User: How can an antibody hold a polar site where arginines and glutamates, spread over helices and loops, already have water as a partner? The target is an HTH domain protein from Bacillaceae.

Target sequence: MMRTKMRQQREKLNLSQQKVADTAGLTRVNYSSIERGRTEPNIEQMIAIAKALKVTPDVNFFEDFCDVSYQNPEEVI

Starting antibody Fv: VH: EVQLVQSGAEVKKPGASVKVSCKASGYTFTGFLMHWVRQAPGQGLEWIGYINPKNGRTTYRRKFQGRVTMTADTSTSTVYMELSSLRSEDTAVYYCARFSDDDDVRGIVYWGQGTLVTVSS VL: DVQVTQSPSSLSASVGDRVTITCRSSQSLREGDDYDALSWYLHKPGKAPQLLIYEATNRLSGVPDRFSGSGSGTDFTLTISSLQPEDFATYYCQQDYDEVITFGQGTKVEIK

Modelled complex:
Amino acid sequence: MMRTKMRQQREKLNLSQQKVADTAGLTRVNYSSIERGRTEPNIEQMIAIAKALKVTPDVNFFEDFCDVSYQNPEEVI
Amino acid sequence: EVQLVQSGAEVKKPGASVKVSCKASGYTFTGFLMHWVRQAPGQGLEWIGYINPKNGRTTYRRKFQGRVTMTADTSTSTVYMELSSLRSEDTAVYYCARFSDDDDVRGIVYWGQGTLVTVSS
Amino acid sequence: DVQVTQSPSSLSASVGDRVTITCRSSQSLREGDDYDALSWYLHKPGKAPQLLIYEATNRLSGVPDRFSGSGSGTDFTLTISSLQPEDFATYYCQQDYDEVITFGQGTKVEIK
């Protein structure tokens, strides 16, 4: 599931995936995988991405779109 | 090393269901989607859907919606794909598959060995 | 769903030939200025598919440089510059632009 909030914020800032990845210290492909919901970011990646996207780092920002919000406790570690 | 090991071949009658398992090892099971792809005899590859083992969320190709159910058991690092109301055209080799974990690579690189499901009367 | 269609469905070629396979998408696979969501796979009977090209043009490490991908948007090409005996296989393009992944119908490359 795509992380739509993540993509929308990047587009709002008029940033390419490469620009966000560079700022967050990730490869563009790794950033894209996280944005597309193919992989789960660890806590350090979430913090770095949130800073690059000028948002508060929290797990709700990184949730994919669905009718049911779900937070896995393992994501917090 | 990443390994995806699937359950053995199945023979089913039309109208029955089949449940194929895929046991994952060598990586953080909840960190990646698990995809299912099949190939019928003489046909191309056909994507069925994926499951996110972290939260159980699934996405299925429209033609399988209502007939396919994917589940994950994090305690055994195993994904299941169940296909119901089987027809002869569901005869195929079924693969579980995972995208690369290389930070610079985008594409499916890890595949199970395949499970032959034969639907015949 | 986004559809991808390959051409030709099959071809016969000799070792040393240049082989070109096309893939056309029903809509653009372009993600901004970053990439095209198209991959190429090689598949031999009894083996798992093998990734060759990702994001339209990037060769996976270990894939020989006779394989190249080109194109953008809706039209893509896989080229094998000098066909080798191990290249006789079925080739698939695959899009992953949206949530739903689709493969082309395949192109079987056979020995002439």

Model: It has to repay the cost of displacing that water with well-placed contacts. All structures and binding effects here are computed predictions, not experimental findings. Antibody residues are marked heavy or light and numbered sequentially along each chain; the others belong to the target.

User: What do light Y35L and light D98G do to complex formation?

Model: Complex formation is predicted to be disfavoured. In the starting design, light Tyr35 in CDR-L1 rests against Arg28 and hydrogen-bonds to Ser32, while light Asp98 only grazes Arg36 and Arg38. Leucine lacks the ring and hydroxyl, which may matter, but this candidate has no reliable pose and neither change is isolated.

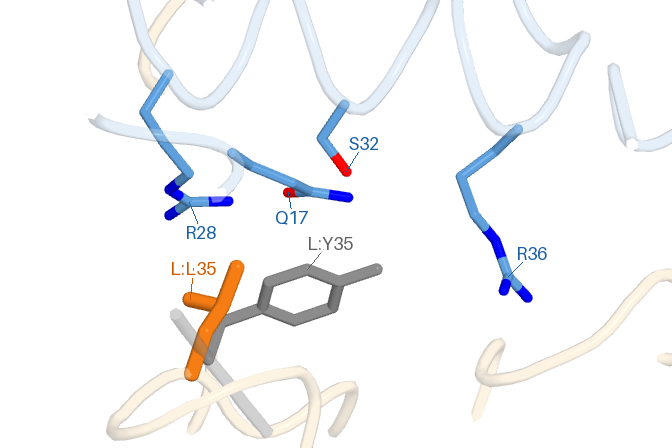
Light Y35L overlaid on the earlier pose, with the old side chain gray, the new one orange, and target Gln17, Arg28, Ser32 and Arg36 blue. Here and below, any dashes link polar atoms that lie close in one sampled model; the discussion ignores those that don't recur across predictions.

User: Do heavy L33D and light D34Y leave the target bound more firmly?

Model: No, less firmly, by prediction. Heavy Leu33 in CDR-H1 lies against Gly37 and Arg38, and light Asp34 in CDR-L1 hydrogen-bonds to the backbone of Gln17 and Gln18. A bulky tyrosine may fit that spot poorly, though the new contacts are too uncertain to assign blame.

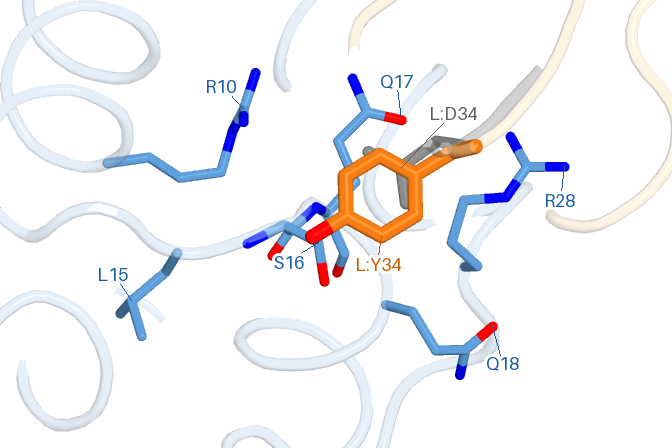
Light D34Y on the earlier pose, with target Arg10, Leu15, Ser16, Gln17, Gln18 and Arg28.

User: Could light E55K cost the antibody some grip?

Model: Yes, the modelled grip loosens. Light Glu55 in CDR-L2 forms a salt bridge with Arg28. No dependable pose emerges with lysine, which probably turns that attraction into repulsion.

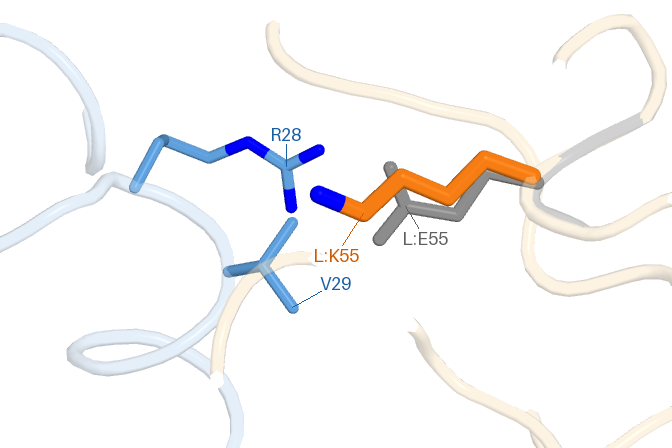
Light E55K on the earlier pose, with target Arg28 and Val29.

User: Predict how heavy D104W with light D96H affects complex formation.

Model: It is predicted to be disfavoured. Heavy Asp104 in CDR-H3 only brushes Thr27 and Val29, whereas light Asp96 in CDR-L3 forms a salt bridge with Arg38. Histidine cannot supply that negative charge, a plausible cause, although this candidate cannot be placed with confidence.

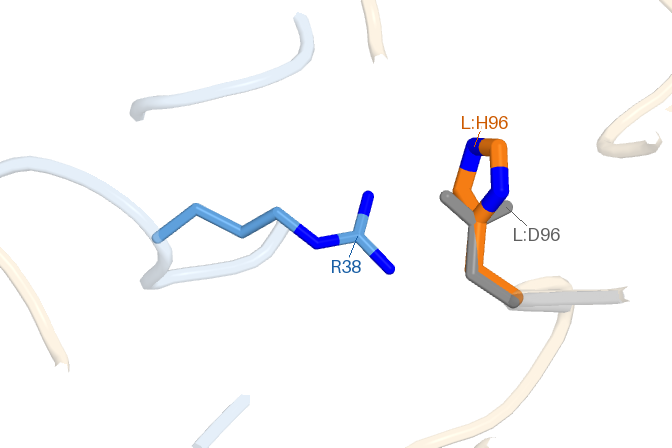
Light D96H on the earlier pose, with target Arg38.

User: Does heavy D104W alone hold the target more firmly?

Model: No, about as firmly in the prediction. Tryptophan settles against Thr27, and light Asp98 gains a backbone hydrogen bond to Arg36, without clear benefit. This points to light D96H as the likely problem in the previous pair.

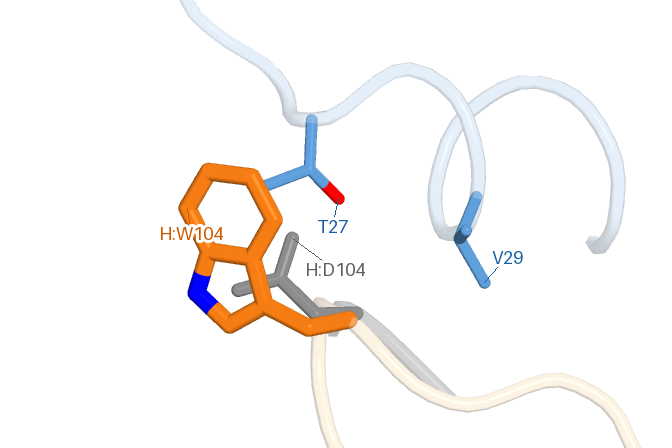
Heavy D104W with target Thr27 and Val29.

User: Could heavy F99Y loosen the grip?

Model: No, the predicted grip stays about as before. Either ring in CDR-H3 lies against Arg38. Heavy Asp103 loses its packing with Thr27, and light Asp96 its backbone bond to Arg36, at no evident cost. The starting design remains the current lead.

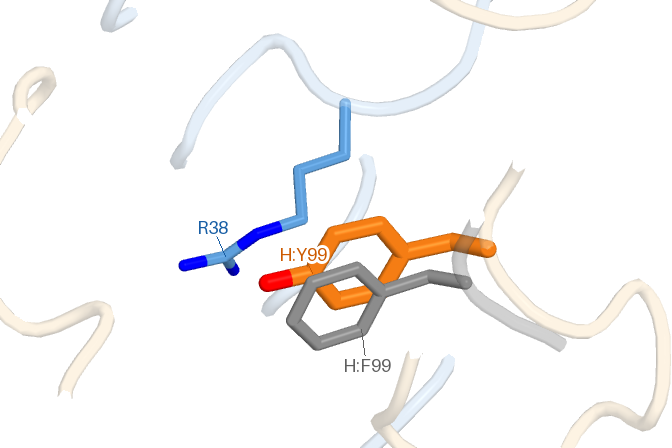
Heavy F99Y with target Arg38.

User: How does heavy R106A affect complex formation?

Model: It is predicted to be strongly favoured, and this candidate becomes the current lead. Heavy Arg106 in CDR-H3 hydrogen-bonds to Ser32 but sits close to the target's Arg28, Arg36 and Arg38. Alanine merely grazes Val29, while light Asp96 gains a salt bridge to Arg36 and light Asp98 a backbone bond to it. Relief from charge repulsion probably outweighs the lost hydrogen bond.

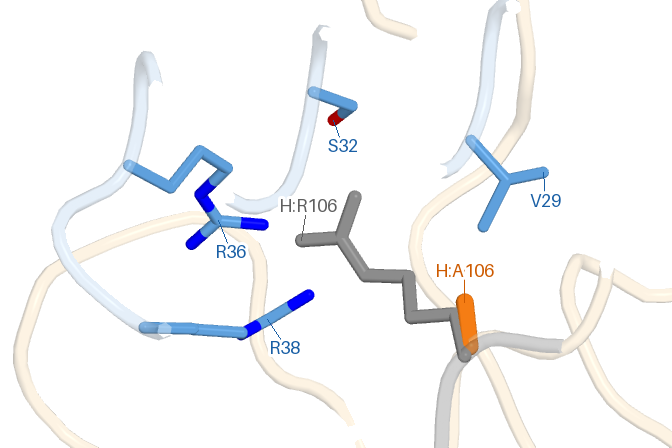
Heavy R106A with target Val29, Ser32, Arg36 and Arg38.

User: With heavy G31T and heavy D104T, is the target held more firmly than by the current lead?

Model: Yes, more firmly as modelled, and both changes carry forward. Heavy Thr31 in CDR-H1 keeps glycine's backbone-to-backbone bond with Glu40, and heavy Thr104 stays at the fringe of Thr27 and Val29. These contacts do not explain the gain.

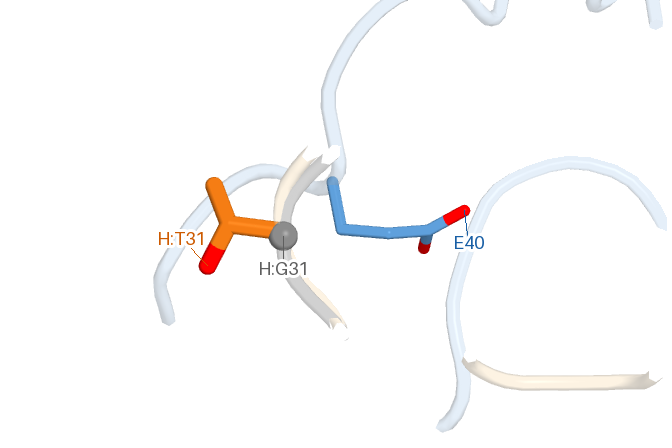
Heavy G31T with target Glu40.

User: Could heavy D103P with light D34E weaken the hold?

Model: No, the computed hold is much the same, so the current lead stays. Proline in CDR-H3 keeps the backbone bond to Thr27 and trades packing there for a backbone bond with Asn30. Light Glu34 no longer rests on Arg28, but its carboxylate still reaches the backbone of Gln17 and Gln18.

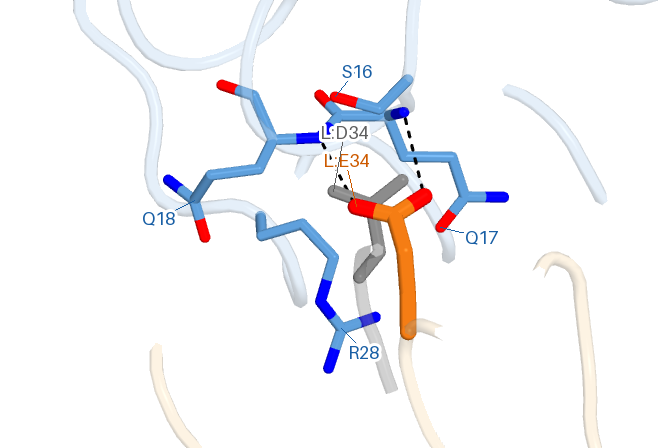
Light D34E with target Ser16, Gln17, Gln18 and Arg28.

User: Predict the effect of heavy D103E on complex formation.

Model: It is predicted to be essentially unaffected. Glutamate makes the same contacts with Thr27 and Asn30 as proline, while light Asp96 loses its backbone bond to Arg38. Heavy position 103 seems to work largely through its backbone, and the change is not kept.

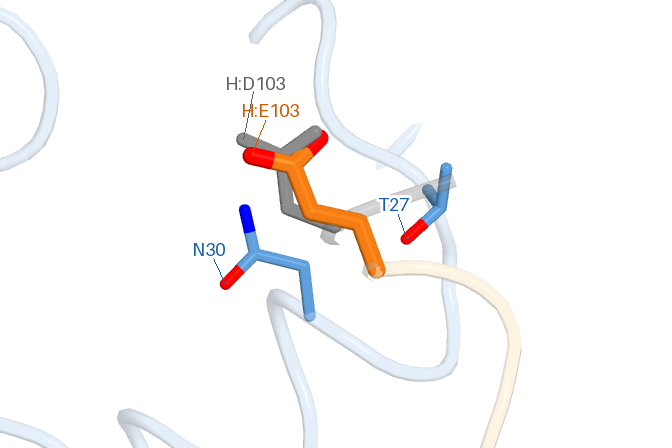
Heavy D103E with target Thr27 and Asn30.

User: Do light D96N and light E99H make binding firmer?

Model: No, predicted binding is far weaker. Light Asn96 still hydrogen-bonds to Arg36 and Arg38 but loses both salt bridges. Also in CDR-L3, light Glu99 lies against Met1 and bonds to the backbone of Met2, whereas histidine finds no stable partner. Light Tyr35 loses a hydrogen bond to Arg36 too.

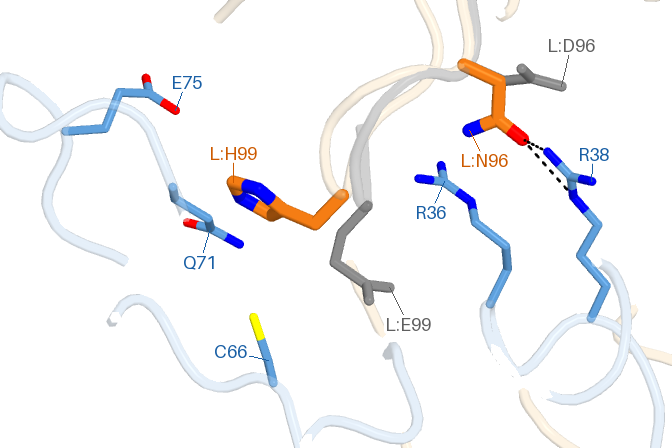
Light D96N and E99H, the old binder overlaid on the new pose, with target Arg36, Arg38, Cys66, Gln71 and Glu75.

User: Could light D96N alone cost some grip?

Model: Yes, the predicted grip loosens. Asparagine has nearly aspartate's shape and keeps the backbone bonds to Arg36 and Arg38, but both salt bridges go, as does light Tyr35's bond to Arg36. Charge therefore seems to matter here, and the pair's larger loss suggests that light E99H adds harm.

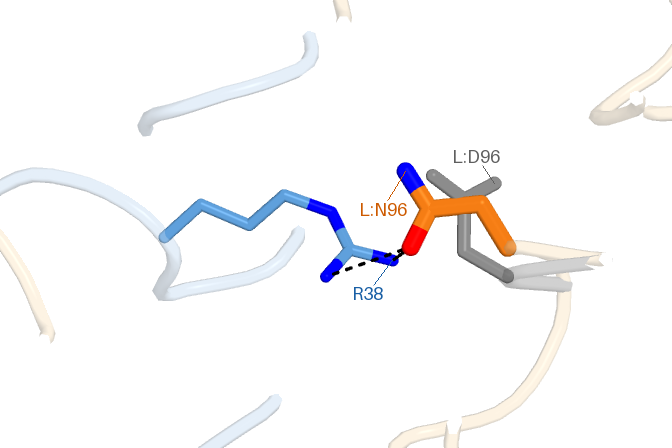
Light D96N, the old binder overlaid on the new pose, with target Arg38.

User: What do heavy T104L and light E99L do to complex formation?

Model: It is expected to be disfavoured. Heavy Leu104 meets Thr27, but light Leu99 only skims Met2 and Cys66, lacking glutamate's bond to the Met2 backbone. Among other losses is light Asp96's salt bridge to Arg36. Since heavy position 104 tolerates even tryptophan, light E99L is the likelier cause, though it is not isolated.

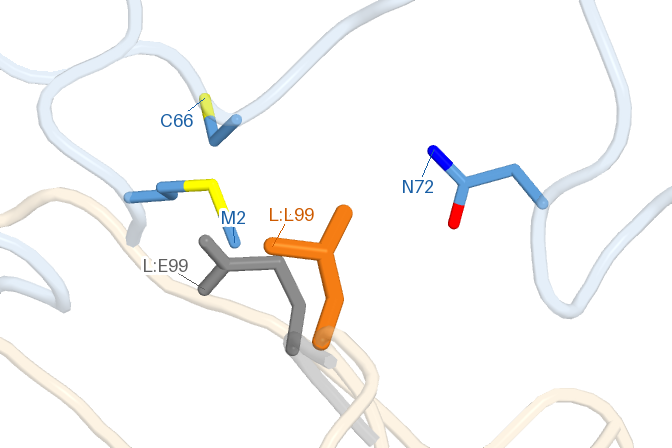
Light E99L, the old binder overlaid on the new pose, with target Met2, Cys66 and Asn72.

User: Is the target bound more firmly with heavy L33T and heavy Y50E?

Model: Yes, more firmly by prediction, making this the current lead. Heavy Thr33 keeps leucine's packing and backbone bond with Arg38. In CDR-H2, heavy Glu50 replaces tyrosine's bond to the Met1 backbone with packing against Met1 and a salt bridge to Arg38.

The pose shifts, bringing heavy His35 against Arg38 and heavy Arg57 against Phe65, while some contacts go, including light Tyr35's bond to Ser32. The new charge pair is a plausible contributor, but the credit belongs to both changes together.

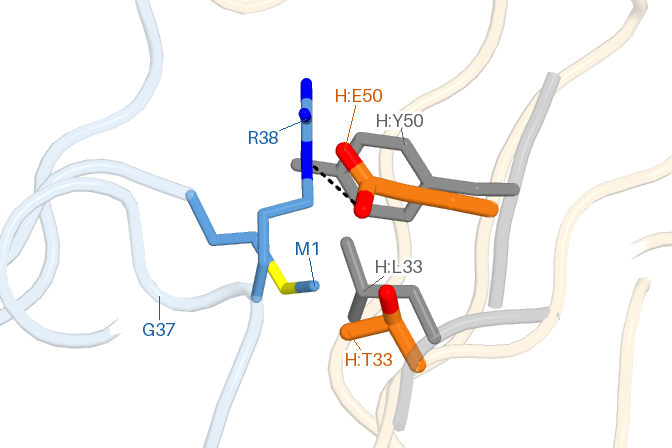
Heavy L33T and Y50E with target Met1, Gly37 and Arg38.

User: Could heavy D103Q loosen the grip?

Model: No, the modelled grip is about the same, and the current lead stands. Glutamine loses packing with Thr27 but keeps the backbone bond there and the contact with Asn30, suggesting that this position needs no charge.

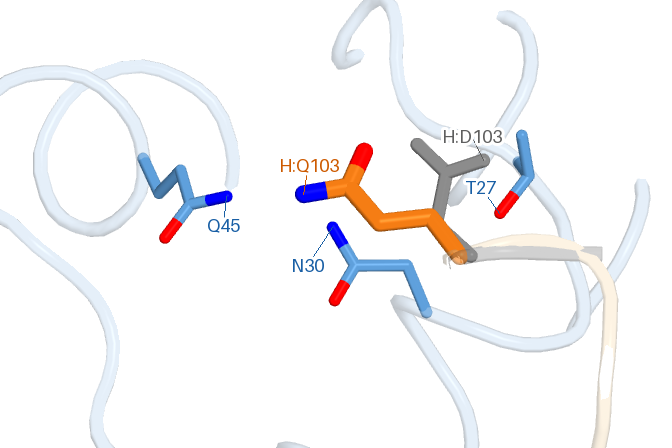
Heavy D103Q with target Thr27, Asn30 and Gln45.

User: How does heavy K54H affect complex formation?

Model: It is predicted to make little difference, so lysine stays. Histidine in CDR-H2 still leans on Glu40 but lacks lysine's salt bridge. That bridge may only just repay the cost of shedding water.

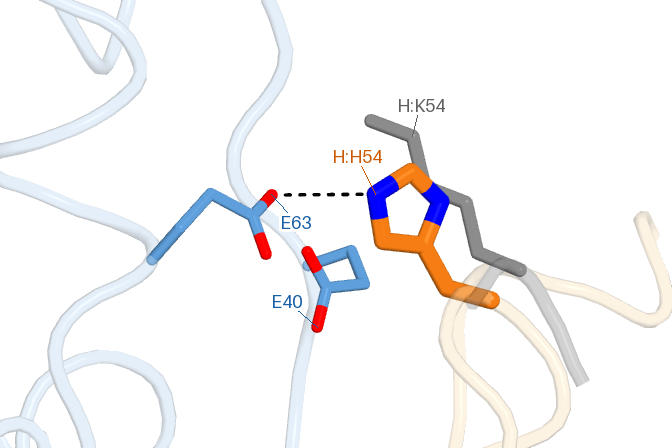
Heavy K54H with target Glu40 and Glu63.

User: Which design ranks highest overall?

Model: The one carrying heavy G31T, L33T, Y50E, D104T and R106A, with the light chain unchanged. It is predicted to bind far better than the start, with a confidently modelled interface.

Final sequence: VH: EVQLVQSGAEVKKPGASVKVSCKASGYTFTTFTMHWVRQAPGQGLEWIGEINPKNGRTTYRRKFQGRVTMTADTSTSTVYMELSSLRSEDTAVYYCARFSDDDTVAGIVYWGQGTLVTVSS VL: DVQVTQSPSSLSASVGDRVTITCRSSQSLREGDDYDALSWYLHKPGKAPQLLIYEATNRLSGVPDRFSGSGSGTDFTLTISSLQPEDFATYYCQQDYDEVITFGQGTKVEIK

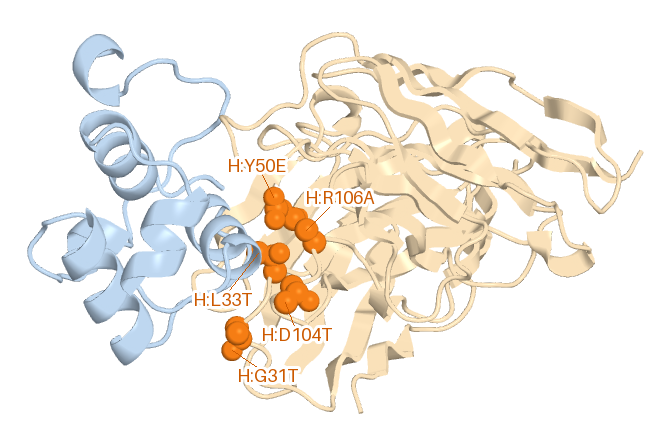
The final complex, with the target pale blue, the antibody pale orange and side chains that differ from the start as orange spheres.

User: What does this target want from a binder?

Model: The predictions favour carboxylates facing its arginines: light Glu55 at Arg28, light Asp96 at Arg36 and Arg38, and probably heavy Glu50, alongside heavy Thr33, at Arg38. Near that cluster, they strongly prefer a small, neutral alanine to arginine at heavy position 106.

On the weaker evidence of paired changes, they also favour light Tyr35's ring against Arg28, acidic side chains at light positions 34 and 99 to bond with the target's backbone, and threonines at heavy positions 31 and 104. Heavy positions 54, 99 and 103 tolerate the alternatives tried.

The predictions argue against putting positive charge beside the arginines, neutralising light Asp96, or replacing the backbone-binding carboxylates with aromatic or hydrophobic side chains.